# Editing an antibody against a CopG family regulator

The target was a CopG family transcriptional regulator from Actinomycetes, possibly just one domain of it.

Target sequence: MAIELSDELIRLEEAAWAEQQENRLTVETAQAVQTAITAHAEATGQSRDEVEAALKKHVRHPAEGDG

Starting antibody Fv, with the heavy and light chains each numbered sequentially: VH: QVQLVQSGAEVKKPGSSVKVSCKASGGSIRVLTISWVRQAPGQGLEWMGWIIPIRGRINYAQKFQGRVIITADESSNTAYMELNSLKSEDTAVYYCAKAISYYFVSSDSYRLHGFDIWGQGTMVTVSS VL: DIVLTQTPLSLPVSLGDQASISCRSSQSLVDGFGLNYLHWYLQKPGQSPKLLIYKASTRASGVPDRFSGSGSGTDFTLKISRVEAEDLGVYFCSQGTQSSRFTFGAGTKLELK

The predicted pose of the binder on its target:
Amino acid sequence: MAIELSDELIRLEEAAWAEQQENRLTVETAQAVQTAITAHAEATGQSRDEVEAALKKHVRHPAEGDG
Amino acid sequence: QVQLVQSGAEVKKPGSSVKVSCKASGGSIRVLTISWVRQAPGQGLEWMGWIIPIRGRINYAQKFQGRVIITADESSNTAYMELNSLKSEDTAVYYCAKAISYYFVSSDSYRLHGFDIWGQGTMVTVSS
Amino acid sequence: DIVLTQTPLSLPVSLGDQASISCRSSQSLVDGFGLNYLHWYLQKPGQSPKLLIYKASTRASGVPDRFSGSGSGTDFTLKISRVEAEDLGVYFCSQGTQSSRFTFGAGTKLELK
Repeated sequence: MAIELSDELIRLEEAAWAEQQENRLTVETAQAVQTAITAHAEATGQSRDEVEAALKKHVRHPAEGDG
Repeated sequence: QVQLVQSGAEVKKPGSSVKVSCKASGGSIRVLTISWVRQAPGQGLEWMGWIIPIRGRINYAQKFQGRVIITADESSNTAYMELNSLKSEDTAVYYCAKAISYYFVSSDSYRLHGFDIWGQGTMVTVSS
Repeated sequence: DIVLTQTPLSLPVSLGDQASISCRSSQSLVDGFGLNYLHWYLQKPGQSPKLLIYKASTRASGVPDRFSGSGSGTDFTLKISRVEAEDLGVYFCSQGTQSSRFTFGAGTKLELK
């Protein structure tokens, strides 16, 4: 299974994660990420759930994968 | 929109070092791939190396291995390139640039493509 | 290192002309999935380089459709369908193979006749 994450998608999740860590995440930012995940999964033919999980793991917990 | 703004011009003597800064705005440097490219007067472009801060990955061009140090400071949202043991042929404009990158989960690897955002350049002149 | 040879080194044109610039690589730039790691930049006088085309044929954001890239493997072409004054400057091809080690061609100066 080859999940790929685009540059743009990673930057959006980083912005949302930074806001969340600072307790200032807006509905607008959260929805922008969700919309982008859906669009990315559709454009690439990847599973939305797997893209979302991989994206959040990559941005929020980069060391946990032990890769 | 990500923007990259570099530190000002420098005049250096041979044997010294220079450290050029590259401040990002409109995005977190943590998740960017920042590459350094130089252009000597009347010459083409020469890649020096890149850094991907989120994974702590760094790659140096063989020509500069041992003389260049590329770092990133997430708290200041700034990347740095330090070039040591300067020679007159190091006189050039130094650019930082953001690469278009894709992350592949299964191989834990990045594929880097072209550089879509460039800093304004920093002239470094090495003369006695 | 992979050598990129651009031809011509200087390309005099009149505004409205079609322009064609070639980039030849010393090694194949296509991977096992058909992706070509060849990119094109324009550097206008006194400015930083600007990405035009990446992956041989994909236009970067905001780049007009009069710019097109083609080719695969070792031979690549950048075409401008109708040259405008803002298109003048030096064009560079660049490669980054799967190793992500980058090299650049020597450049092609697009200038008025």

All structures here were computed, as was every verdict on whether an edit helped, hurt or preserved binding; nothing was measured.

## Design 1: heavy Y103H

With heavy Y103H, predicted affinity decreased sharply. In CDR-H3, heavy Tyr103 had formed a backbone hydrogen bond with target Leu5 while its ring rested against target Leu5 and His58. Histidine is smaller and more polar, so it probably filled that space poorly, though the variant gave no reliable pose to check.

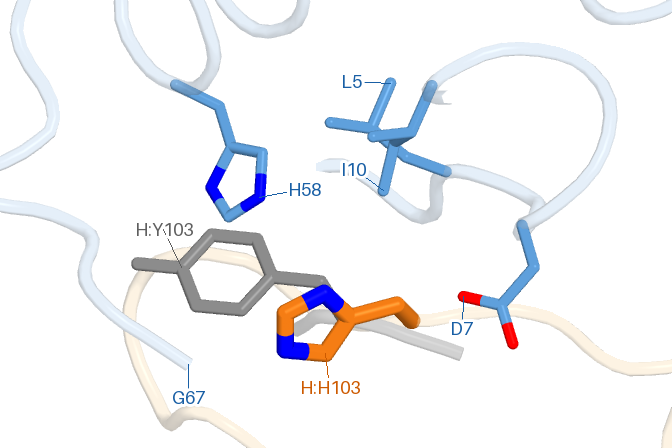
Heavy Y103H near target Leu5, Ile10 and His58, with the old side chain gray, the new one orange and target residues blue. Each close-up shows one of several predicted models, with close polar atoms joined by dashes; a bond that most other predictions lack is treated as absent in the text.

## Design 2: heavy V31R

Heavy V31R was computed to be strongly unfavorable. Heavy Val31, in CDR-H1, had nestled against Ile10, Arg11 and Glu14 on a target helix. A long, charged arginine may have crowded this spot or repelled target Arg11, but the resulting pose was uncertain.

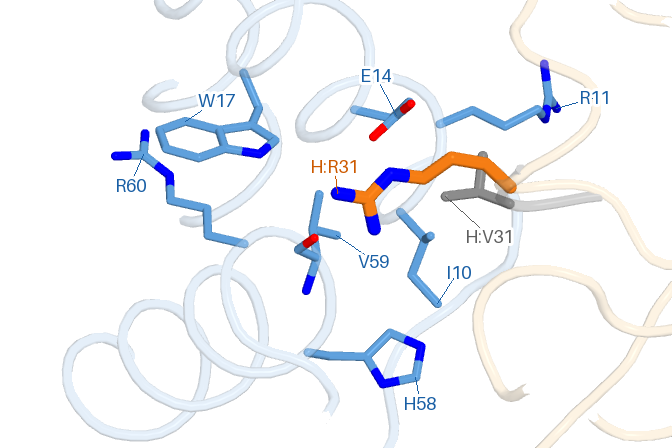
Heavy V31R laid onto the earlier pose, beside target Ile10, Arg11 and Glu14.

## Design 3: heavy Y103N

The modelled interface deteriorated badly with heavy Y103N, and no dependable pose emerged. Asparagine can offer the same backbone hydrogen bond as tyrosine, but has no ring to lay against target Leu5 and His58. Together with the histidine result, this suggested a need for a large aromatic surface.

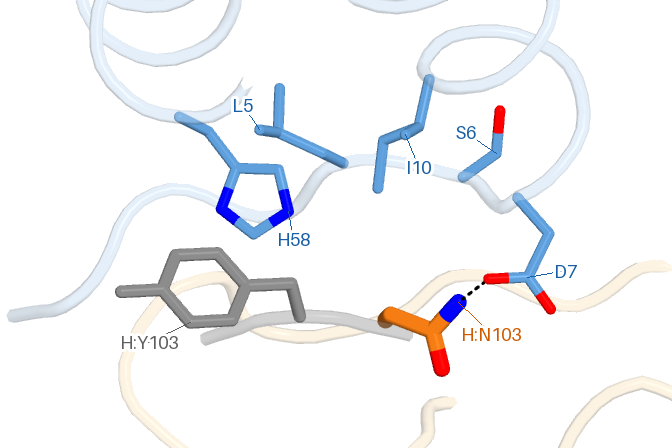
Heavy Y103N near target Leu5, Ile10 and His58.

## Design 4: heavy R30V

Heavy R30V brought a steep decrease in predicted affinity. From CDR-H1, heavy Arg30 had linked two parts of the target through a salt bridge to Glu14 and a hydrogen bond to the Val59 backbone. Valine's side chain can make neither, which may explain why the antibody could no longer be placed with confidence.

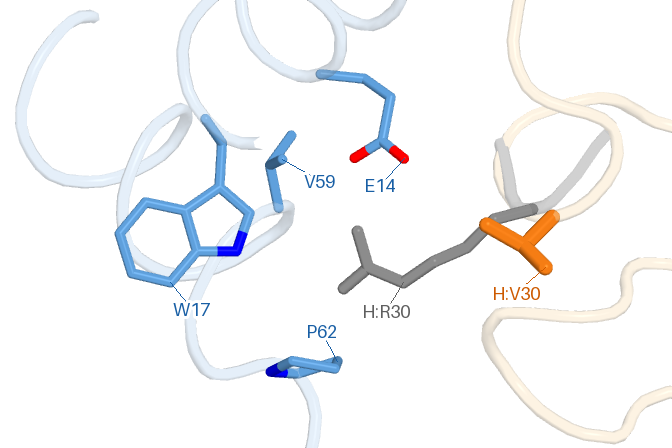
Heavy V31's neighbor with the R30V edit, laid onto the earlier pose near target Glu14 and Val59.

## Design 5: heavy K98E

Heavy K98E was highly unfavorable in the calculation, leaving the pose unresolved. Heavy Lys98, at the base of CDR-H3, had formed a salt bridge with target Asp7 and leaned on target Arg11 despite their shared positive charge. Glutamate might have suited Arg11, but probably turned the attraction to Asp7 into repulsion.

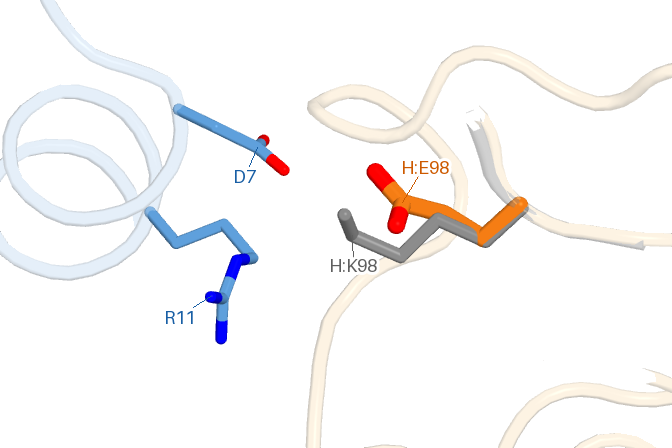
Heavy K98E laid onto the earlier pose, with target Asp7 and Arg11.

## Design 6: heavy S106L

Predicted affinity decreased with heavy S106L. Heavy Ser106, in CDR-H3, had no consistent contact with the target, whereas leucine reached target Ala2. That added contact did not explain the loss; perhaps the loop preferred a small, polar residue.

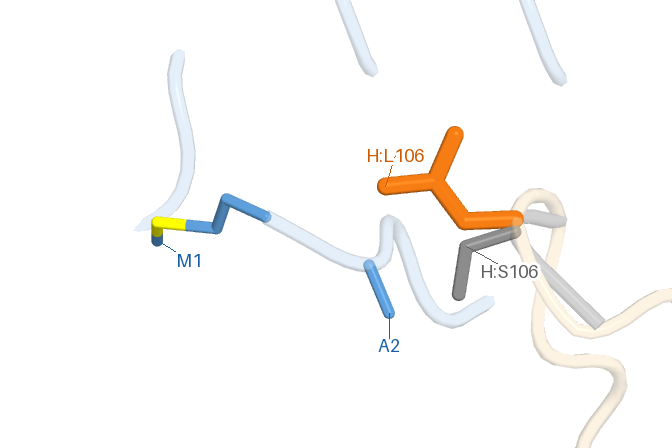
Heavy S106L beside target Met1 and Ala2.

## Design 7: heavy V105R

After heavy V105R, the modelled interface deteriorated severely. Heavy Val105 had paired its backbone with target Ile3 and made a hydrophobic contact with the same residue. Valine favors such strand-like pairing, and a flexible, charged arginine probably supported it less well, although its pose was too uncertain to tell.

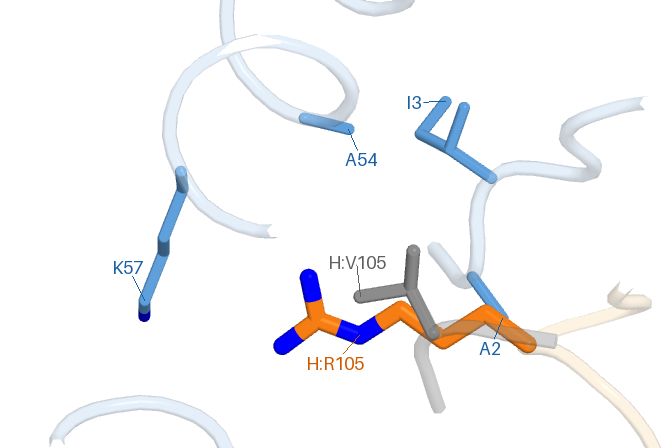
Heavy V105R near target Ile3, Ala54 and Lys57.

## Design 8: heavy I29F

Heavy I29F was computed to be unfavorable. Neither side chain at this CDR-H1 position consistently touched the target, so the contacts offered no explanation. The larger ring may have shifted the loop carrying heavy Arg30 and Val31.

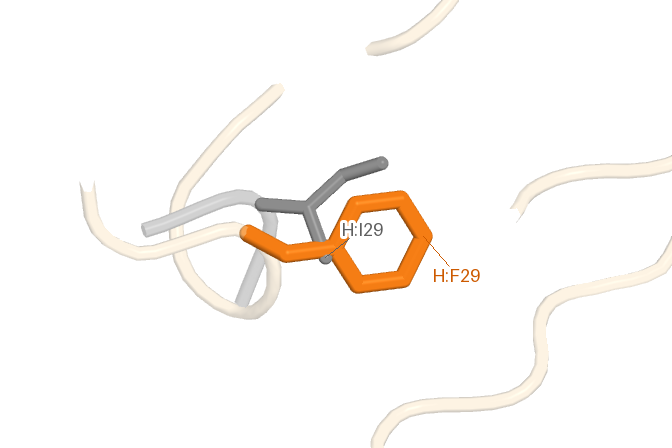
Heavy I29F, with no target residue close enough to be drawn.

## Design 9: heavy V31L

Heavy V31L caused a large decrease in predicted affinity and gave no trustworthy pose. Leucine kept valine's hydrophobic character but added a carbon and moved the branch outward. Since arginine had also fared badly, the space against target Ile10, Arg11 and Glu14 seemed to demand a compact side chain.

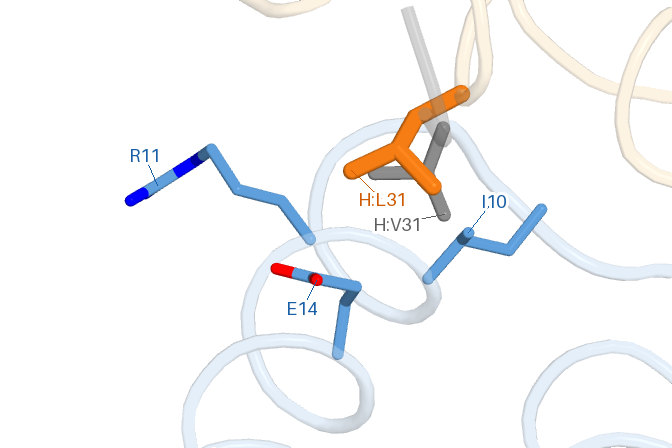
Heavy V31L beside target Ile10, Arg11 and Glu14.

## Design 10: heavy I54Y

Heavy I54Y left predicted affinity essentially unchanged. In CDR-H2, tyrosine kept isoleucine's contacts with target His58 and Pro62 and added a hydrogen bond to His58, while heavy Arg30 settled against target Glu14. These additions brought no clear benefit, so the starting antibody remained the running best.

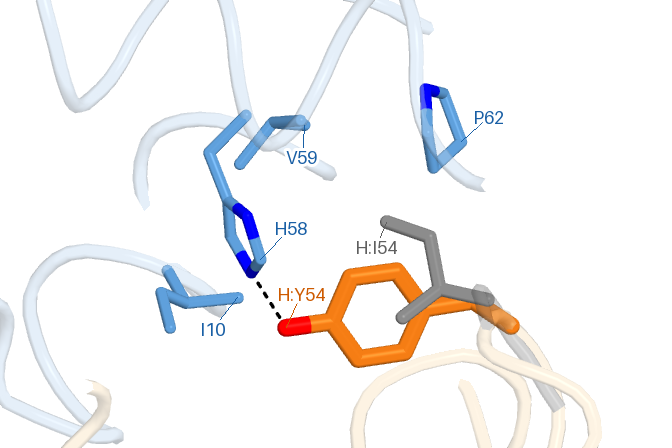
Heavy I54Y near target His58, Val59 and Pro62.

## Design 11: heavy K98T

The computed effect of heavy K98T was very unfavorable, and the pose was again uncertain. Neutral threonine removed the like-charge pairing with target Arg11, but could not replace lysine's salt bridge to target Asp7. Both edits at this position suggested that the bridge outweighed the nearby repulsion.

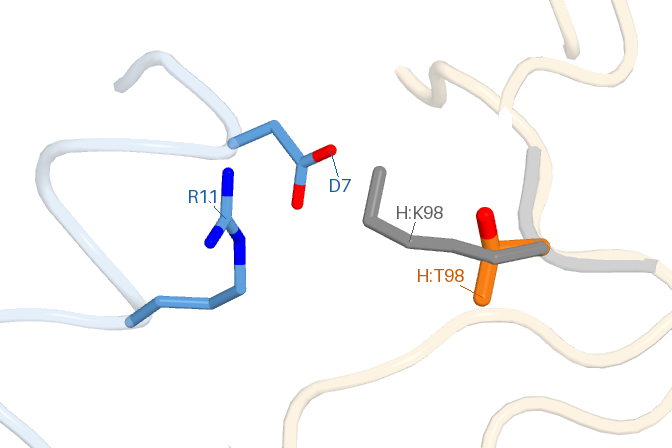
Heavy K98T laid onto the earlier pose, with target Asp7 and Arg11.

## Design 12: heavy R55S

With heavy R55S, the modelled interface deteriorated greatly. Heavy Arg55, in CDR-H2, had lain against target His58. Serine lacks both its reach and its charge, and without a credible pose it was unclear which loss mattered.

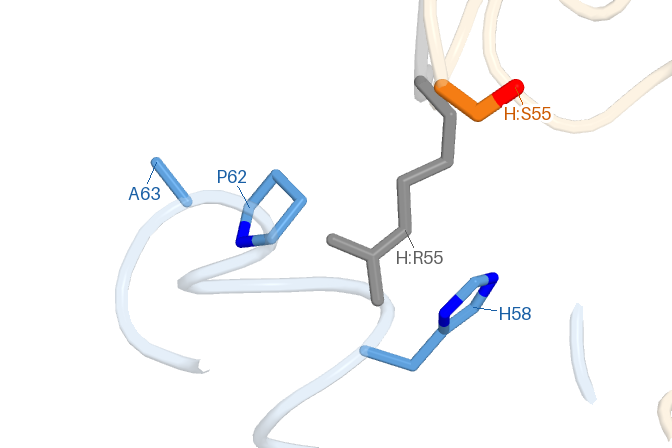
Heavy R55S laid onto the earlier pose, near target His58, Pro62 and Ala63.

## Design 13: heavy D108T

Predicted affinity decreased dramatically with heavy D108T, and the complex could not be modelled reliably. Heavy Asp108 had made no lasting target contact, so no lost interaction accounted for this. Its carboxylate may have helped hold the long CDR-H3 in shape.

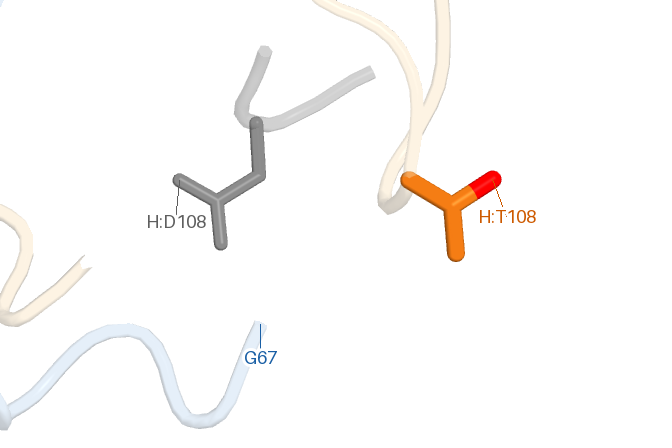
Heavy D108T laid onto the earlier pose, near target Gly67.

## Design 14: heavy R55I

Heavy R55I was also computed to be strongly unfavorable, with no well-defined pose. Isoleucine offered more hydrophobic bulk than serine, yet did not stand in for arginine at target His58. The position probably needed arginine's length, its charge or its flat guanidinium group, which can stack on a histidine ring.

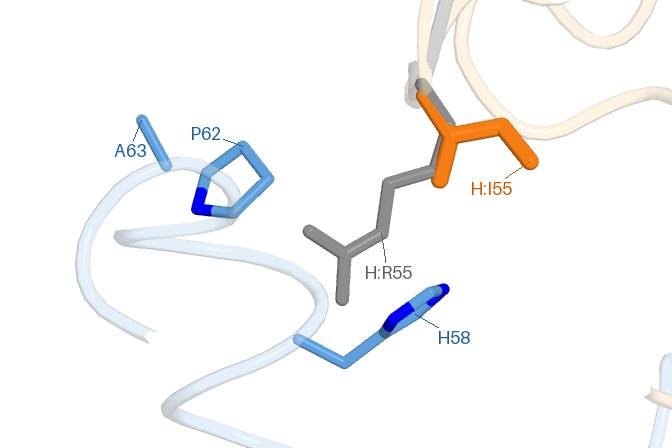
Heavy R55I laid onto the earlier pose, near target His58, Pro62 and Ala63.

## Design 15: heavy I54F

With heavy I54F, predicted affinity increased, and this design became the running best. Phenylalanine touched target His58 and Pro62, as isoleucine had, and a flat ring may fit better against those two cyclic side chains. Tyrosine's lack of benefit suggested that its hydroxyl carried an offsetting cost, perhaps from giving up water. Heavy Arg55 and Arg57 also gained salt bridges to target Asp66, with Arg57 resting against it, which may have contributed.

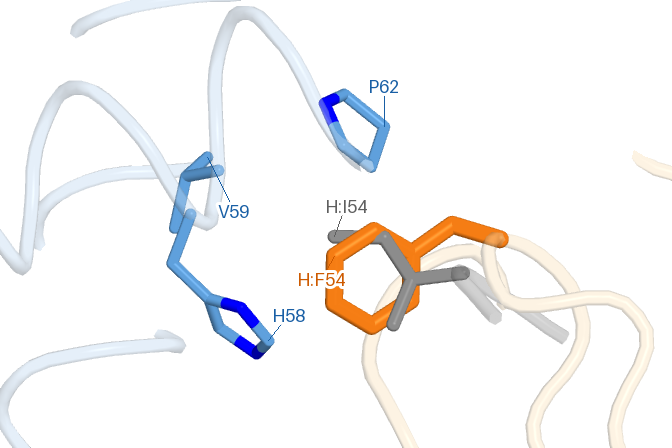
Heavy I54F near target His58, Val59 and Pro62.

## Design 16: heavy Y102S

Adding heavy Y102S improved the modelled interface, and the new running best carried I54F/Y102S. In CDR-H3, heavy Tyr102 had rested on target Glu4 and Ser6. Serine gave up the Ser6 contact but stayed against Glu4 and hydrogen-bonded to it, so a small donor seemed to suit this polar patch better than a bulky ring. A like-charge approach between heavy Asp116 and target Asp7 also disappeared, which may have helped.

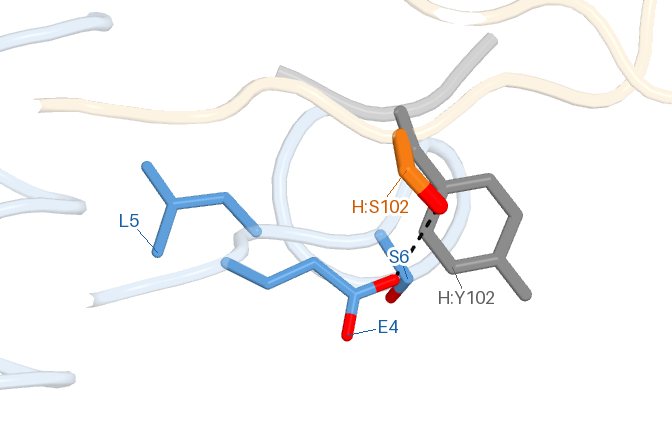
Heavy Y102S beside target Glu4, Leu5 and Ser6.

## Design 17: heavy R30N

Heavy R30N decreased predicted affinity relative to the running best and was not kept. Heavy Arg30 had lain against target Glu14, formed a salt bridge with it and hydrogen-bonded to the target Val59 backbone. Asparagine held none of these contacts, and heavy Ser28 lost its own hydrogen bond to Glu14. Like valine, asparagine apparently lacked the reach and charge for this site.

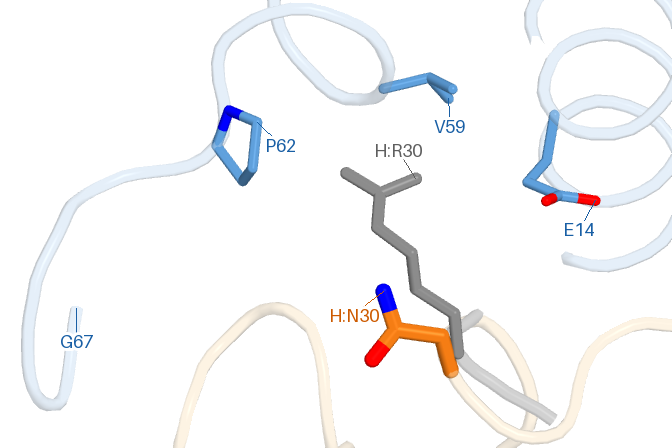
Heavy R30N near target Glu14, Val59 and Pro62.

## What this target wants from a binder

The best design overall carried heavy I54F/Y102S with an unchanged light chain. Its predicted binding was far better than the starting antibody's, and its interface was modelled with confidence.

Final sequence: VH: QVQLVQSGAEVKKPGSSVKVSCKASGGSIRVLTISWVRQAPGQGLEWMGWIIPFRGRINYAQKFQGRVIITADESSNTAYMELNSLKSEDTAVYYCAKAISSYFVSSDSYRLHGFDIWGQGTMVTVSS VL: DIVLTQTPLSLPVSLGDQASISCRSSQSLVDGFGLNYLHWYLQKPGQSPKLLIYKASTRASGVPDRFSGSGSGTDFTLKISRVEAEDLGVYFCSQGTQSSRFTFGAGTKLELK

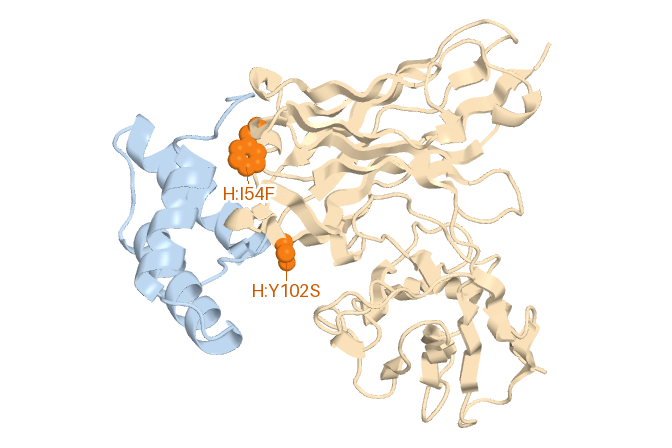
The final complex, with the target pale blue, the antibody pale orange and the side chains of heavy I54F/Y102S as orange spheres.

The heavy chain carried the interface. Along the target's N-terminal stretch, the predictions favored strand-like pairing of heavy Ser101, Tyr103 and Val105 with the backbones of target Asp7, Leu5 and Ile3. They favored a large aromatic at heavy 103, a branched hydrophobic residue at 105 and a small hydrogen-bond donor at 102, which joined heavy Phe104 against target Glu4.

On the target helix, the predictions favored long, positive side chains: heavy Lys98 for target Asp7, and heavy Arg30, alongside Ser28, for target Glu14. A compact valine suited heavy 31, next to heavy Leu32's contact with target Arg11. Around target His58 and Pro62, they favored a nonpolar ring at heavy 54 and arginine at 55, with heavy Tyr110 hydrogen-bonding to His58. The salt bridges to target Asp66 were not among the final contacts and deserve less weight.

The predictions argued against removing the positive residues at heavy 30, 55 and 98, enlarging 31, shrinking 103 or putting arginine at 105. They also urged caution at heavy 29, 106 and 108, where edits lowered predicted affinity even though the original residues had no consistent target contact.